An aspartate on the face of a helix sits at the centre of this site, with more acidic residues to one side and a serine and arginines to the other. The target is 6,7-dimethyl-8-ribityllumazine synthase from Candidatus Uhrbacteria, and the binder is a nanobody. All structures and binding effects described here come from computation rather than experiment.

Target sequence: MSIRVHLVAGYIHKDICETMIDAARSIEDQLDCRIDRVVWIPGSLEAPLAVKELIERDRPDAMVIFGIQEQGATKHGEVIAHQATSKLLDLQLQYRMPMAIAIIGPGATLEHAKEKAARTAQKALRAAVHMVKLTHDFGTEPLV

Starting nanobody, numbered sequentially along the chain: EVQLVESGGGLVQAGGSLRLSCVASGITISDHRMAWYRQPPGNERDWVATIKGDTIMYADSVKGRFTVSRDNAKNTLYLQMNSLEPEDTATYYCWDSGNRIWGQGTLVTVSS

Predicted starting complex, target first:
């Protein structure tokens, strides 16, 4: 049975996040997983609530969160990225559910974000799937 | 039934050019997010470029050398590859993300 993944993406720079989603989908068969839901949110600060709601409604095996925090944004953008990441890590631990956080930046130019989008997305999905398998092994096998 | 058929691959010397084609049936390519991927021998598929509507995005490794275009009348996606390097050697695939459909691929070999 394929690993079920829910994906949350910020739509500031939606075209870049769409490329990220496409790239993640392109390796589903290699990872034996399925991104079976994509939820769009305004920005990274909305991700913790969206993630919590999705987990409580449908309980996927893993989550992937995509977003862009471009360079030249004020220190506000840096704070947003840090806070969103911190709260998503808390949710990962609370639910014992792997979550790969792929917020490009803070400090990325739009050009660099475009260039890195596909590779970053694929790396995130690989990490999420790896952790699903690893946490399953913890539940069924002693740690060595 | 959705099908994607790539063609135009072959052997070319470094610095040369090739144009790949992806003929689609069962979809209208202008309505879909289409992409080119490549799989070097013994490696995983790497993203090359994506087109949706008028928006085109390229991987860093091919930017400035490769150009994506399409001909809606022929329902065909193109990849123009210039200034080819041995590192560009791969099987190139056309991808329709919405239907999760790959073409069968076309081999490009770049010799030094």
């Amino acid at each position: 049975m394929s690993i079920r993944v829910h994906l949350v993406a910020g739509y500031i720079h939606k075209d870049i996040c769409e490329t990220m989603i496409d790239a993640a989908r392109s390796i589903e068969d290699q990872l034996d997983c399925r991104i079976d839901r994509v939820v769009w949110i305004p920005g990274s600060l909305e991700a913790p609530l969206a993630v919590k709601e999705l987990i409580e409604r449908d309980r996927p095996d893993a989550m992937v969160i995509f977003g862009i925090q471009e360079q030249g944004a004020t220190k506000h953008g840096e704070v947003i990225a840090h806070q969103a990441t911190s709260k998503l890590l808390d949710l990962q631990l609370q639910y014992r559910m792997p979550m790969a956080i792929a917020i490009i930046g803070p400090g990325a130019t739009l050009e660099h974000a475009k260039e890195k989008a596909a590779r970053t997305a694929q790396k995130a999905l690989r990490a999420a799937v790896h952790m699903v398998k690893l946490t399953h092994d913890f539940g069924t096998e002693p740690l060595v | 039934e959705v099908q994607l058929v790539e063609s135009g691959g072959g052997l070319v010397q470094a610095g040369g050019s090739l144009r790949l084609s992806c003929v689609a049936s069962g979809i209208t390519i202008s309505d879909h997010r289409m992409a080119w991927y490549r799989q070097p021998p013994g490696n995983e598929r790497d993203w090359v470029a994506t087109i949706k509507g008028d928006t085109i995005m390229y991987a860093d490794s091919v930017k400035g050398r490769f150009t994506v275009s399409r001909d809606n009348a022929k329902n065909t996606l193109y990849l123009q590859m210039n200034s080819l390097e041995p590192e560009d050697t791969a099987t190139y695939y056309c991808w329709d993300s919405g239907n999760r459909i790959w073409g069968q691929g076309t081999l490009v070999t770049v010799s030094s």

That aspartate is the target's D22. The nanobody initially meets it with R33 in CDR1 and S97 in CDR3, while its framework reaches S26 on the same helix and E111, E115 and R126 on another. Each trial is compared with the reference, the best design so far, which at first is the starting nanobody.

What happens when the nanobody takes R33K and T50R? It is predicted to bind worse. In the reference, R33 forms salt bridges with the target's E18 and D22, while T50 in CDR2 only grazes T19 and D22. Lysine keeps the charge but has less reach, and arginine may crowd position 50. The variant has no reliable pose, so these remain inferences.

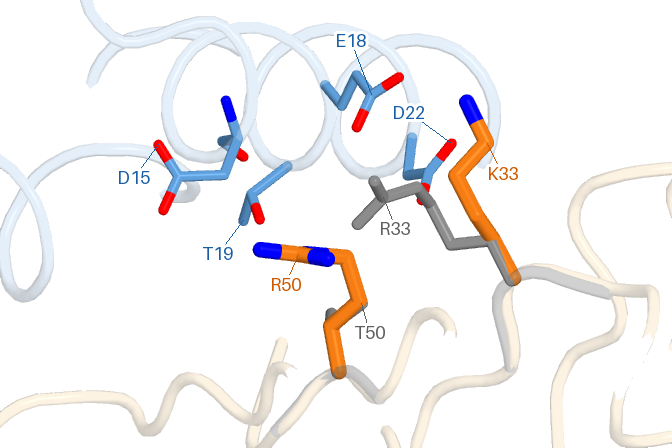
R33K and T50R, overlaid on the reference pose near the target's E18, T19 and D22, with old side chains gray, new ones orange and target residues blue. Here and below, any dashes link polar atoms that lie close in one sampled model; a bond that most other predictions lack is treated as absent in the text.

How do T50V, S97D and R100K fare together? The variant underperforms in silico. S97 normally hydrogen-bonds to the target's D22, and an aspartate would put like charges face to face. R100, in CDR3, forms a salt bridge with the target's E28 and a hydrogen bond to the backbone of I35, which lysine may struggle to combine. Valine removes a hydroxyl at position 50. No dependable pose shows which change matters.

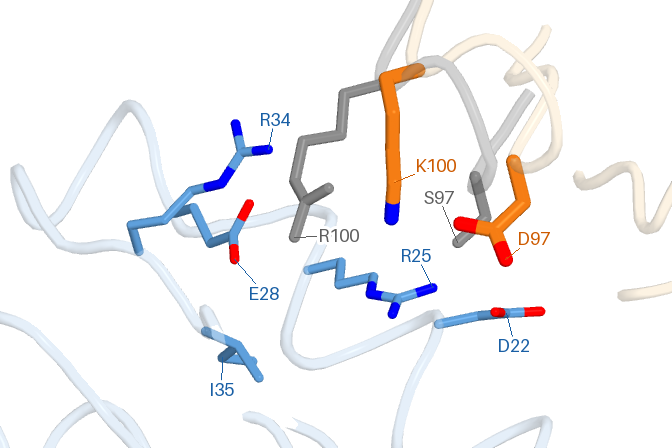
R100K and S97D, overlaid on the reference pose beside the target's D22, E28 and I35.

What about M57L with N99S? Binding is predicted to be worse, and the complex is left uncertain. N99 in CDR3 has no lasting contact, whereas M57 in CDR2 nestles against the target's D15, I16, T19 and K114. Leucine is also hydrophobic, but its branched shape may fit less well than a flexible methionine.

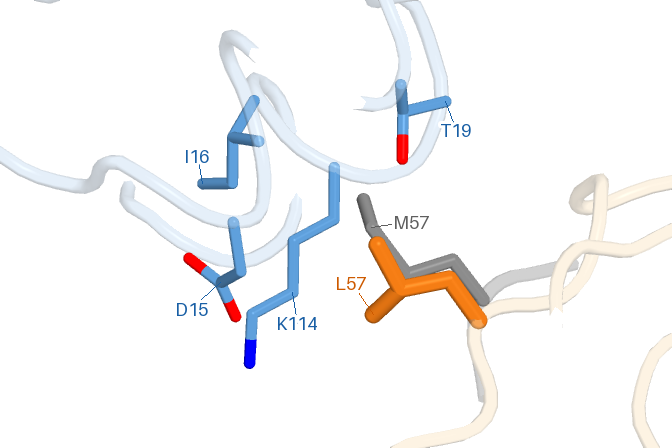
M57L among the target's D15, I16, T19 and K114.

And if M57L is paired with S97H? This pair underperforms in silico, with no convincing placement on the target. Besides altering the fit at position 57, it puts a bulky ring where a small hydroxyl meets the target's D22. Both trials with M57L lose, which casts suspicion on leucine without isolating it.

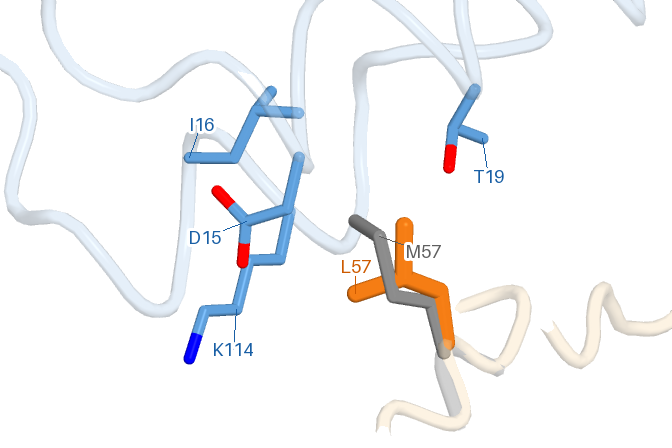
M57L, overlaid on the reference pose near the target's I16, T19 and K114.

Where do R33K and M57K lead? They give a nanobody predicted to bind worse. The arginine that pairs with the target's E18 and D22 is shortened, and a positive charge arrives beside the target's hydrophobic I16 and positive K114. Either could be costly, but the pose is too uncertain to tell.

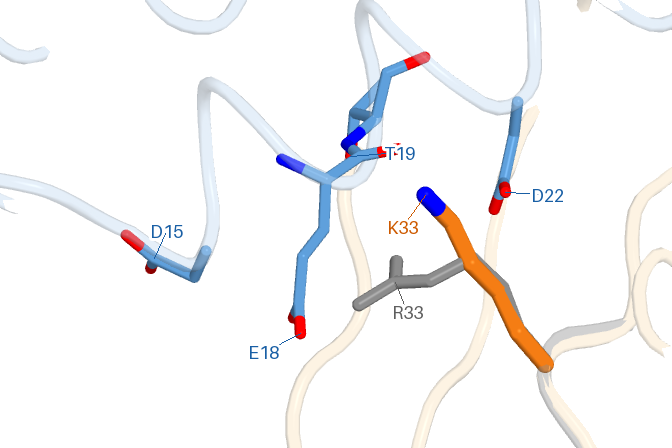
R33K, overlaid on the reference pose facing the target's E18 and D22.

What is the effect of T50N and R100Y? The prediction is for worse binding, without a settled pose. Tyrosine removes a positive charge from beside the target's R25 and R34, but it also gives up the salt bridge to E28, which may matter more. Asparagine adds a little bulk near the target's T19 and D22.

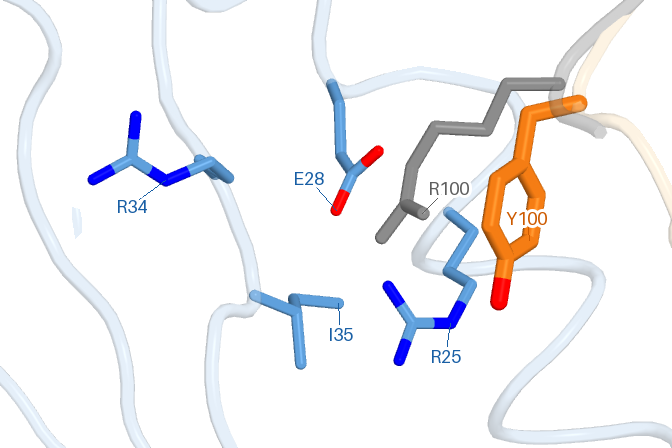
R100Y near the target's R25, E28, R34 and I35.

How does R100Y do alongside M57S? In silico, the combination underperforms. The charge pairing with the target's E28 is again forfeited, and serine is probably too short to cover the patch around I16 and T19. The modelling cannot place this variant with confidence.

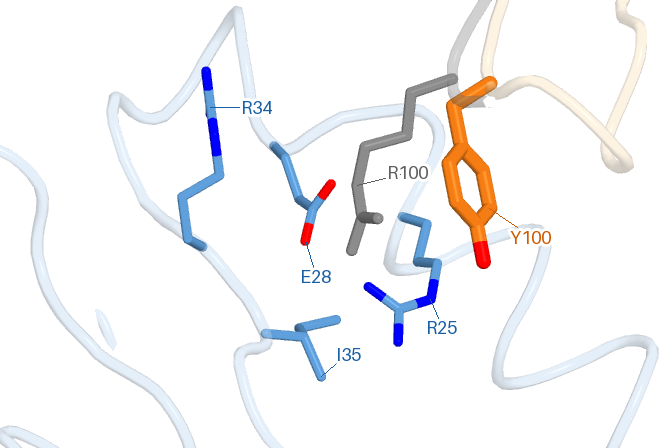
R100Y with the target's E28 and nearby R25, R34 and I35.

What follows from T50K and Y58E, both in CDR2? The variant is predicted to bind worse. Y58 only brushes the target's E115, but a glutamate there could repel it. Lysine at position 50 might complement the target's D22, yet may lack room. Neither idea can be checked, as no trustworthy pose emerges.

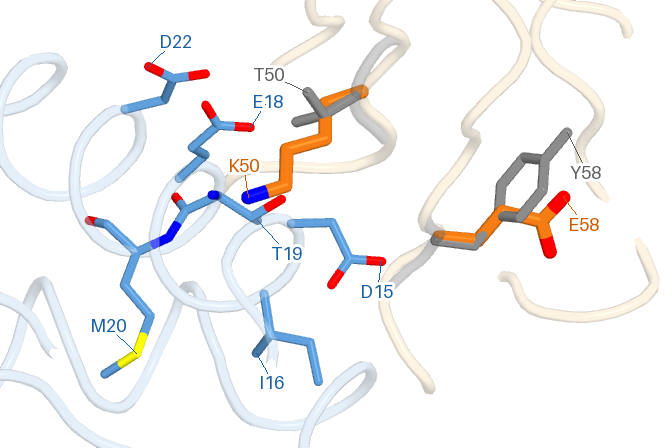
T50K and Y58E, overlaid on the reference pose near the target's I16, T19, M20 and D22.

How does the nanobody respond to T50I, Y58V and S97A? It underperforms in silico, and its position on the target is unresolved. Alanine cannot make the hydrogen bond that S97 gives to the target's D22. The other substitutions enlarge one lightly contacting side chain and shrink another, with effects that cannot be separated.

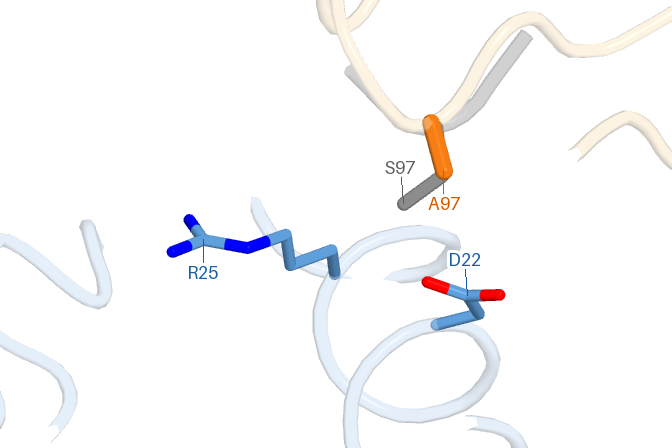
S97A beside the target's D22 and R25.

What do T28I, R33A and G98K bring? Worse predicted binding, again without a clear pose. Neither T28 in CDR1 nor G98 in CDR3 has a consistent target contact. R33A is therefore the likeliest cause, since it removes the salt bridges to the target's E18 and D22 and leaves little to fill the space.

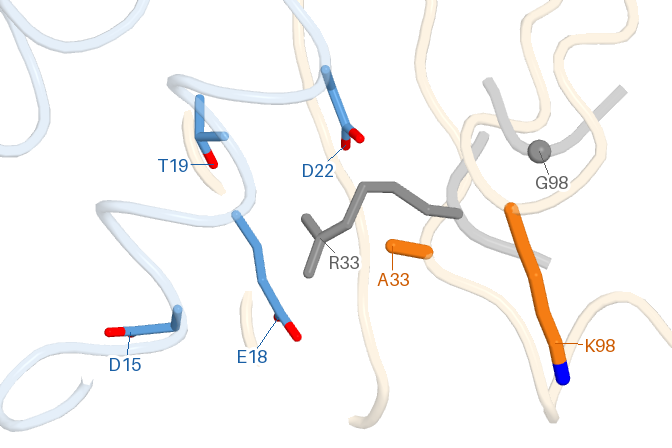
R33A and G98K, shown with the target's D15, E18, T19 and D22.

What happens when T28I comes with H32R and K52N? The variant outperforms the reference in silico. In CDR2, K52 had a salt bridge with the target's E18, and N52 makes a hydrogen bond to it instead. Positions 28 and 32 in CDR1 have no stable contact before or after. The contacts do not explain the gain, and no single substitution can be credited. All three are carried into the new reference.

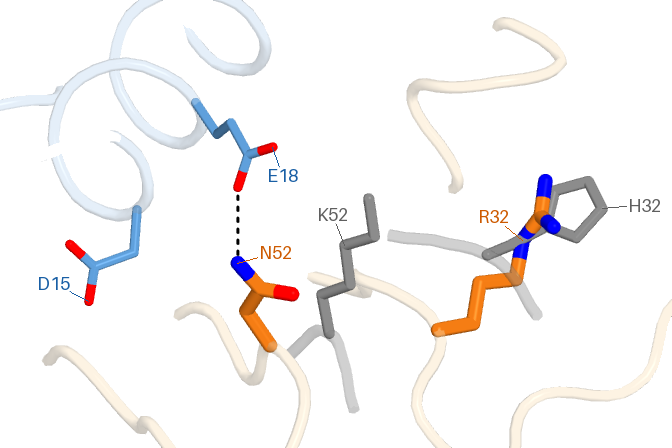
K52N and H32R, shown with the target's D15 and E18.

From there, how do N52S, Y58I and R100Y fare? The result is predicted to bind far worse, and no credible pose is found. Serine may fall short of the target's E18, isoleucine replaces the ring near E115, and tyrosine cannot form a salt bridge with E28. Every trial with R100Y has lost, though always in company. The reference stays as it is.

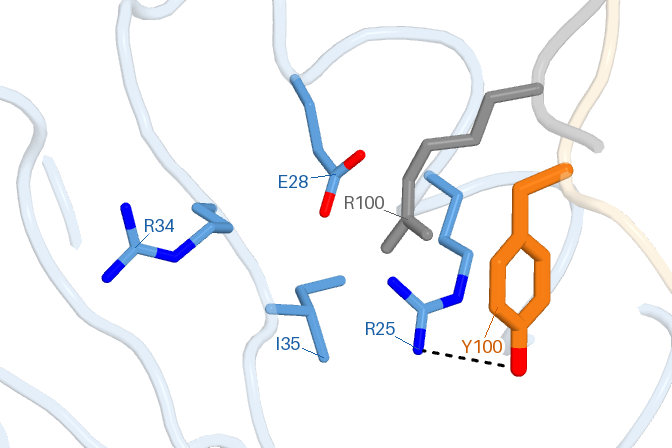
R100Y amid the target's R25, E28, R34 and I35.

What comes of T50A with G98K? This nanobody is predicted to bind better. A50 skims the target's T19, as threonine did, and K98 now lightly touches the target's R25. Elsewhere, the nanobody's Y37 regains a hydrogen bond to S26 that the starting design had, and its T55 gains one to D15. A smaller residue at position 50 may let the surfaces settle together, which would fit the losses of variants with larger or similarly sized residues there, although G98K could also contribute. Both substitutions join the reference.

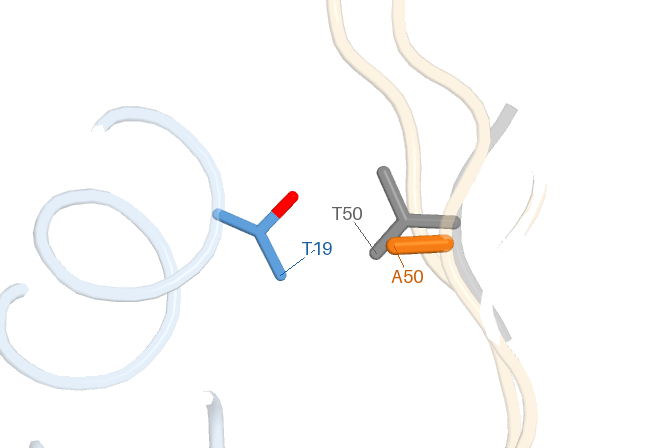
T50A next to the target's T19.

What is the outcome of R33W and A35H, both in CDR1? The pair outperforms the reference in silico. W33 gives up arginine's salt bridges, but lies against the target's D15, E18 and T19 and hydrogen-bonds to E18. A35 had no regular contact, whereas H35 rests against T19 and D22 and hydrogen-bonds to D22.

The two rings appear to share arginine's former job while covering more of the helix, something the lysine and alanine variants at position 33 could not offer. The nanobody's K63 also settles against the target's E111, while the hydrogen bonds from N52 to E18 and from T55 to D15 disappear. Both substitutions are kept, and the credit belongs to the pair.

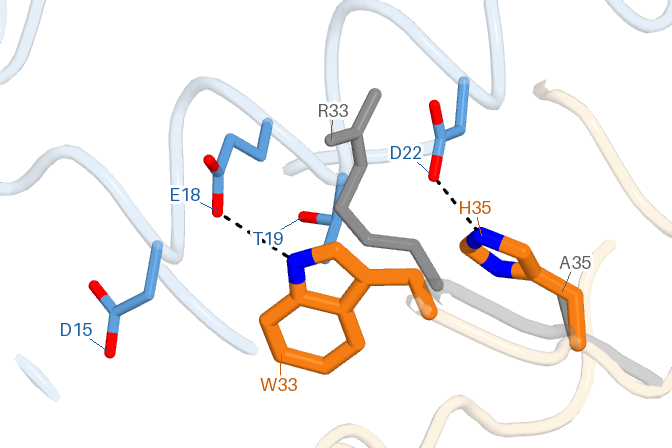
R33W and A35H against the target's D15, E18, T19 and D22.

How do Y58L and R100K compare with this reference? They are predicted to make binding worse. K100 forms salt bridges with the target's E28 and D29, but loses arginine's hydrogen bond to the I35 backbone and its close fit against R25 and R34. L58 still grazes the target's E115 but no longer K114, and the nanobody's W95 loses a hydrogen bond to the backbone of D22. Charge alone seems insufficient at position 100, though Y58L may share the blame. Neither is kept.

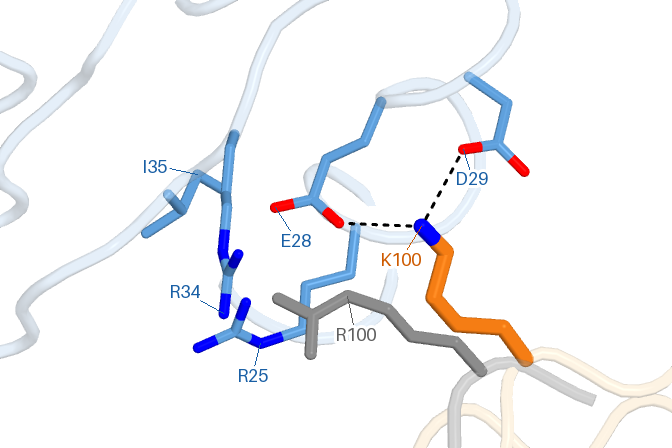
R100K near the target's R25, E28, D29, R34 and I35.

The best design overall carries T28I, H32R, R33W, A35H, T50A, K52N and G98K. It is predicted to bind far better than the starting nanobody, and its interface is modelled with confidence.

Final sequence: EVQLVESGGGLVQAGGSLRLSCVASGIIISDRWMHWYRQPPGNERDWVAAINGDTIMYADSVKGRFTVSRDNAKNTLYLQMNSLEPEDTATYYCWDSKNRIWGQGTLVTVSS

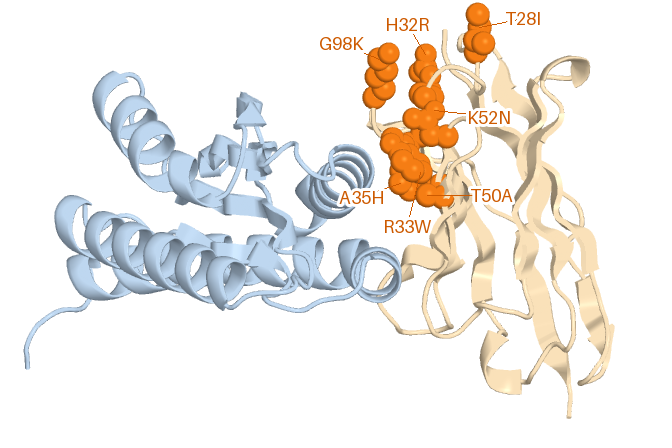
The whole final complex, with the target pale blue, the nanobody pale orange and the side chains that differ from the start as orange spheres.

The predictions favor a binder that covers the target's helix from D15 to S26 and supplies hydrogen bonds to its acidic residues. Rings that can donate such bonds suit positions 33 and 35, with tryptophan facing E18 and histidine facing D22. They favor a small residue at 50, a flexible hydrophobic methionine at 57 against I16 and T19, a small hydroxyl at 97 for D22, and arginine at 100 to reach both E28 and the I35 backbone.

The nanobody's Y37, W95 and W102 gather around the target's S26, while W47 meets A118, K63 pairs with E111 and E115, and E44 pairs with R126. These positions were never varied, so only the modelled contacts support them.

The predictions discourage bulk at 50, acid facing D22 or E115, lysine or alanine at 33, and replacing M57, Y58, S97 or R100, with the caution that each was tested alongside other changes. On this target, they favor a close fit with well-placed hydrogen bonds over simply matching charges.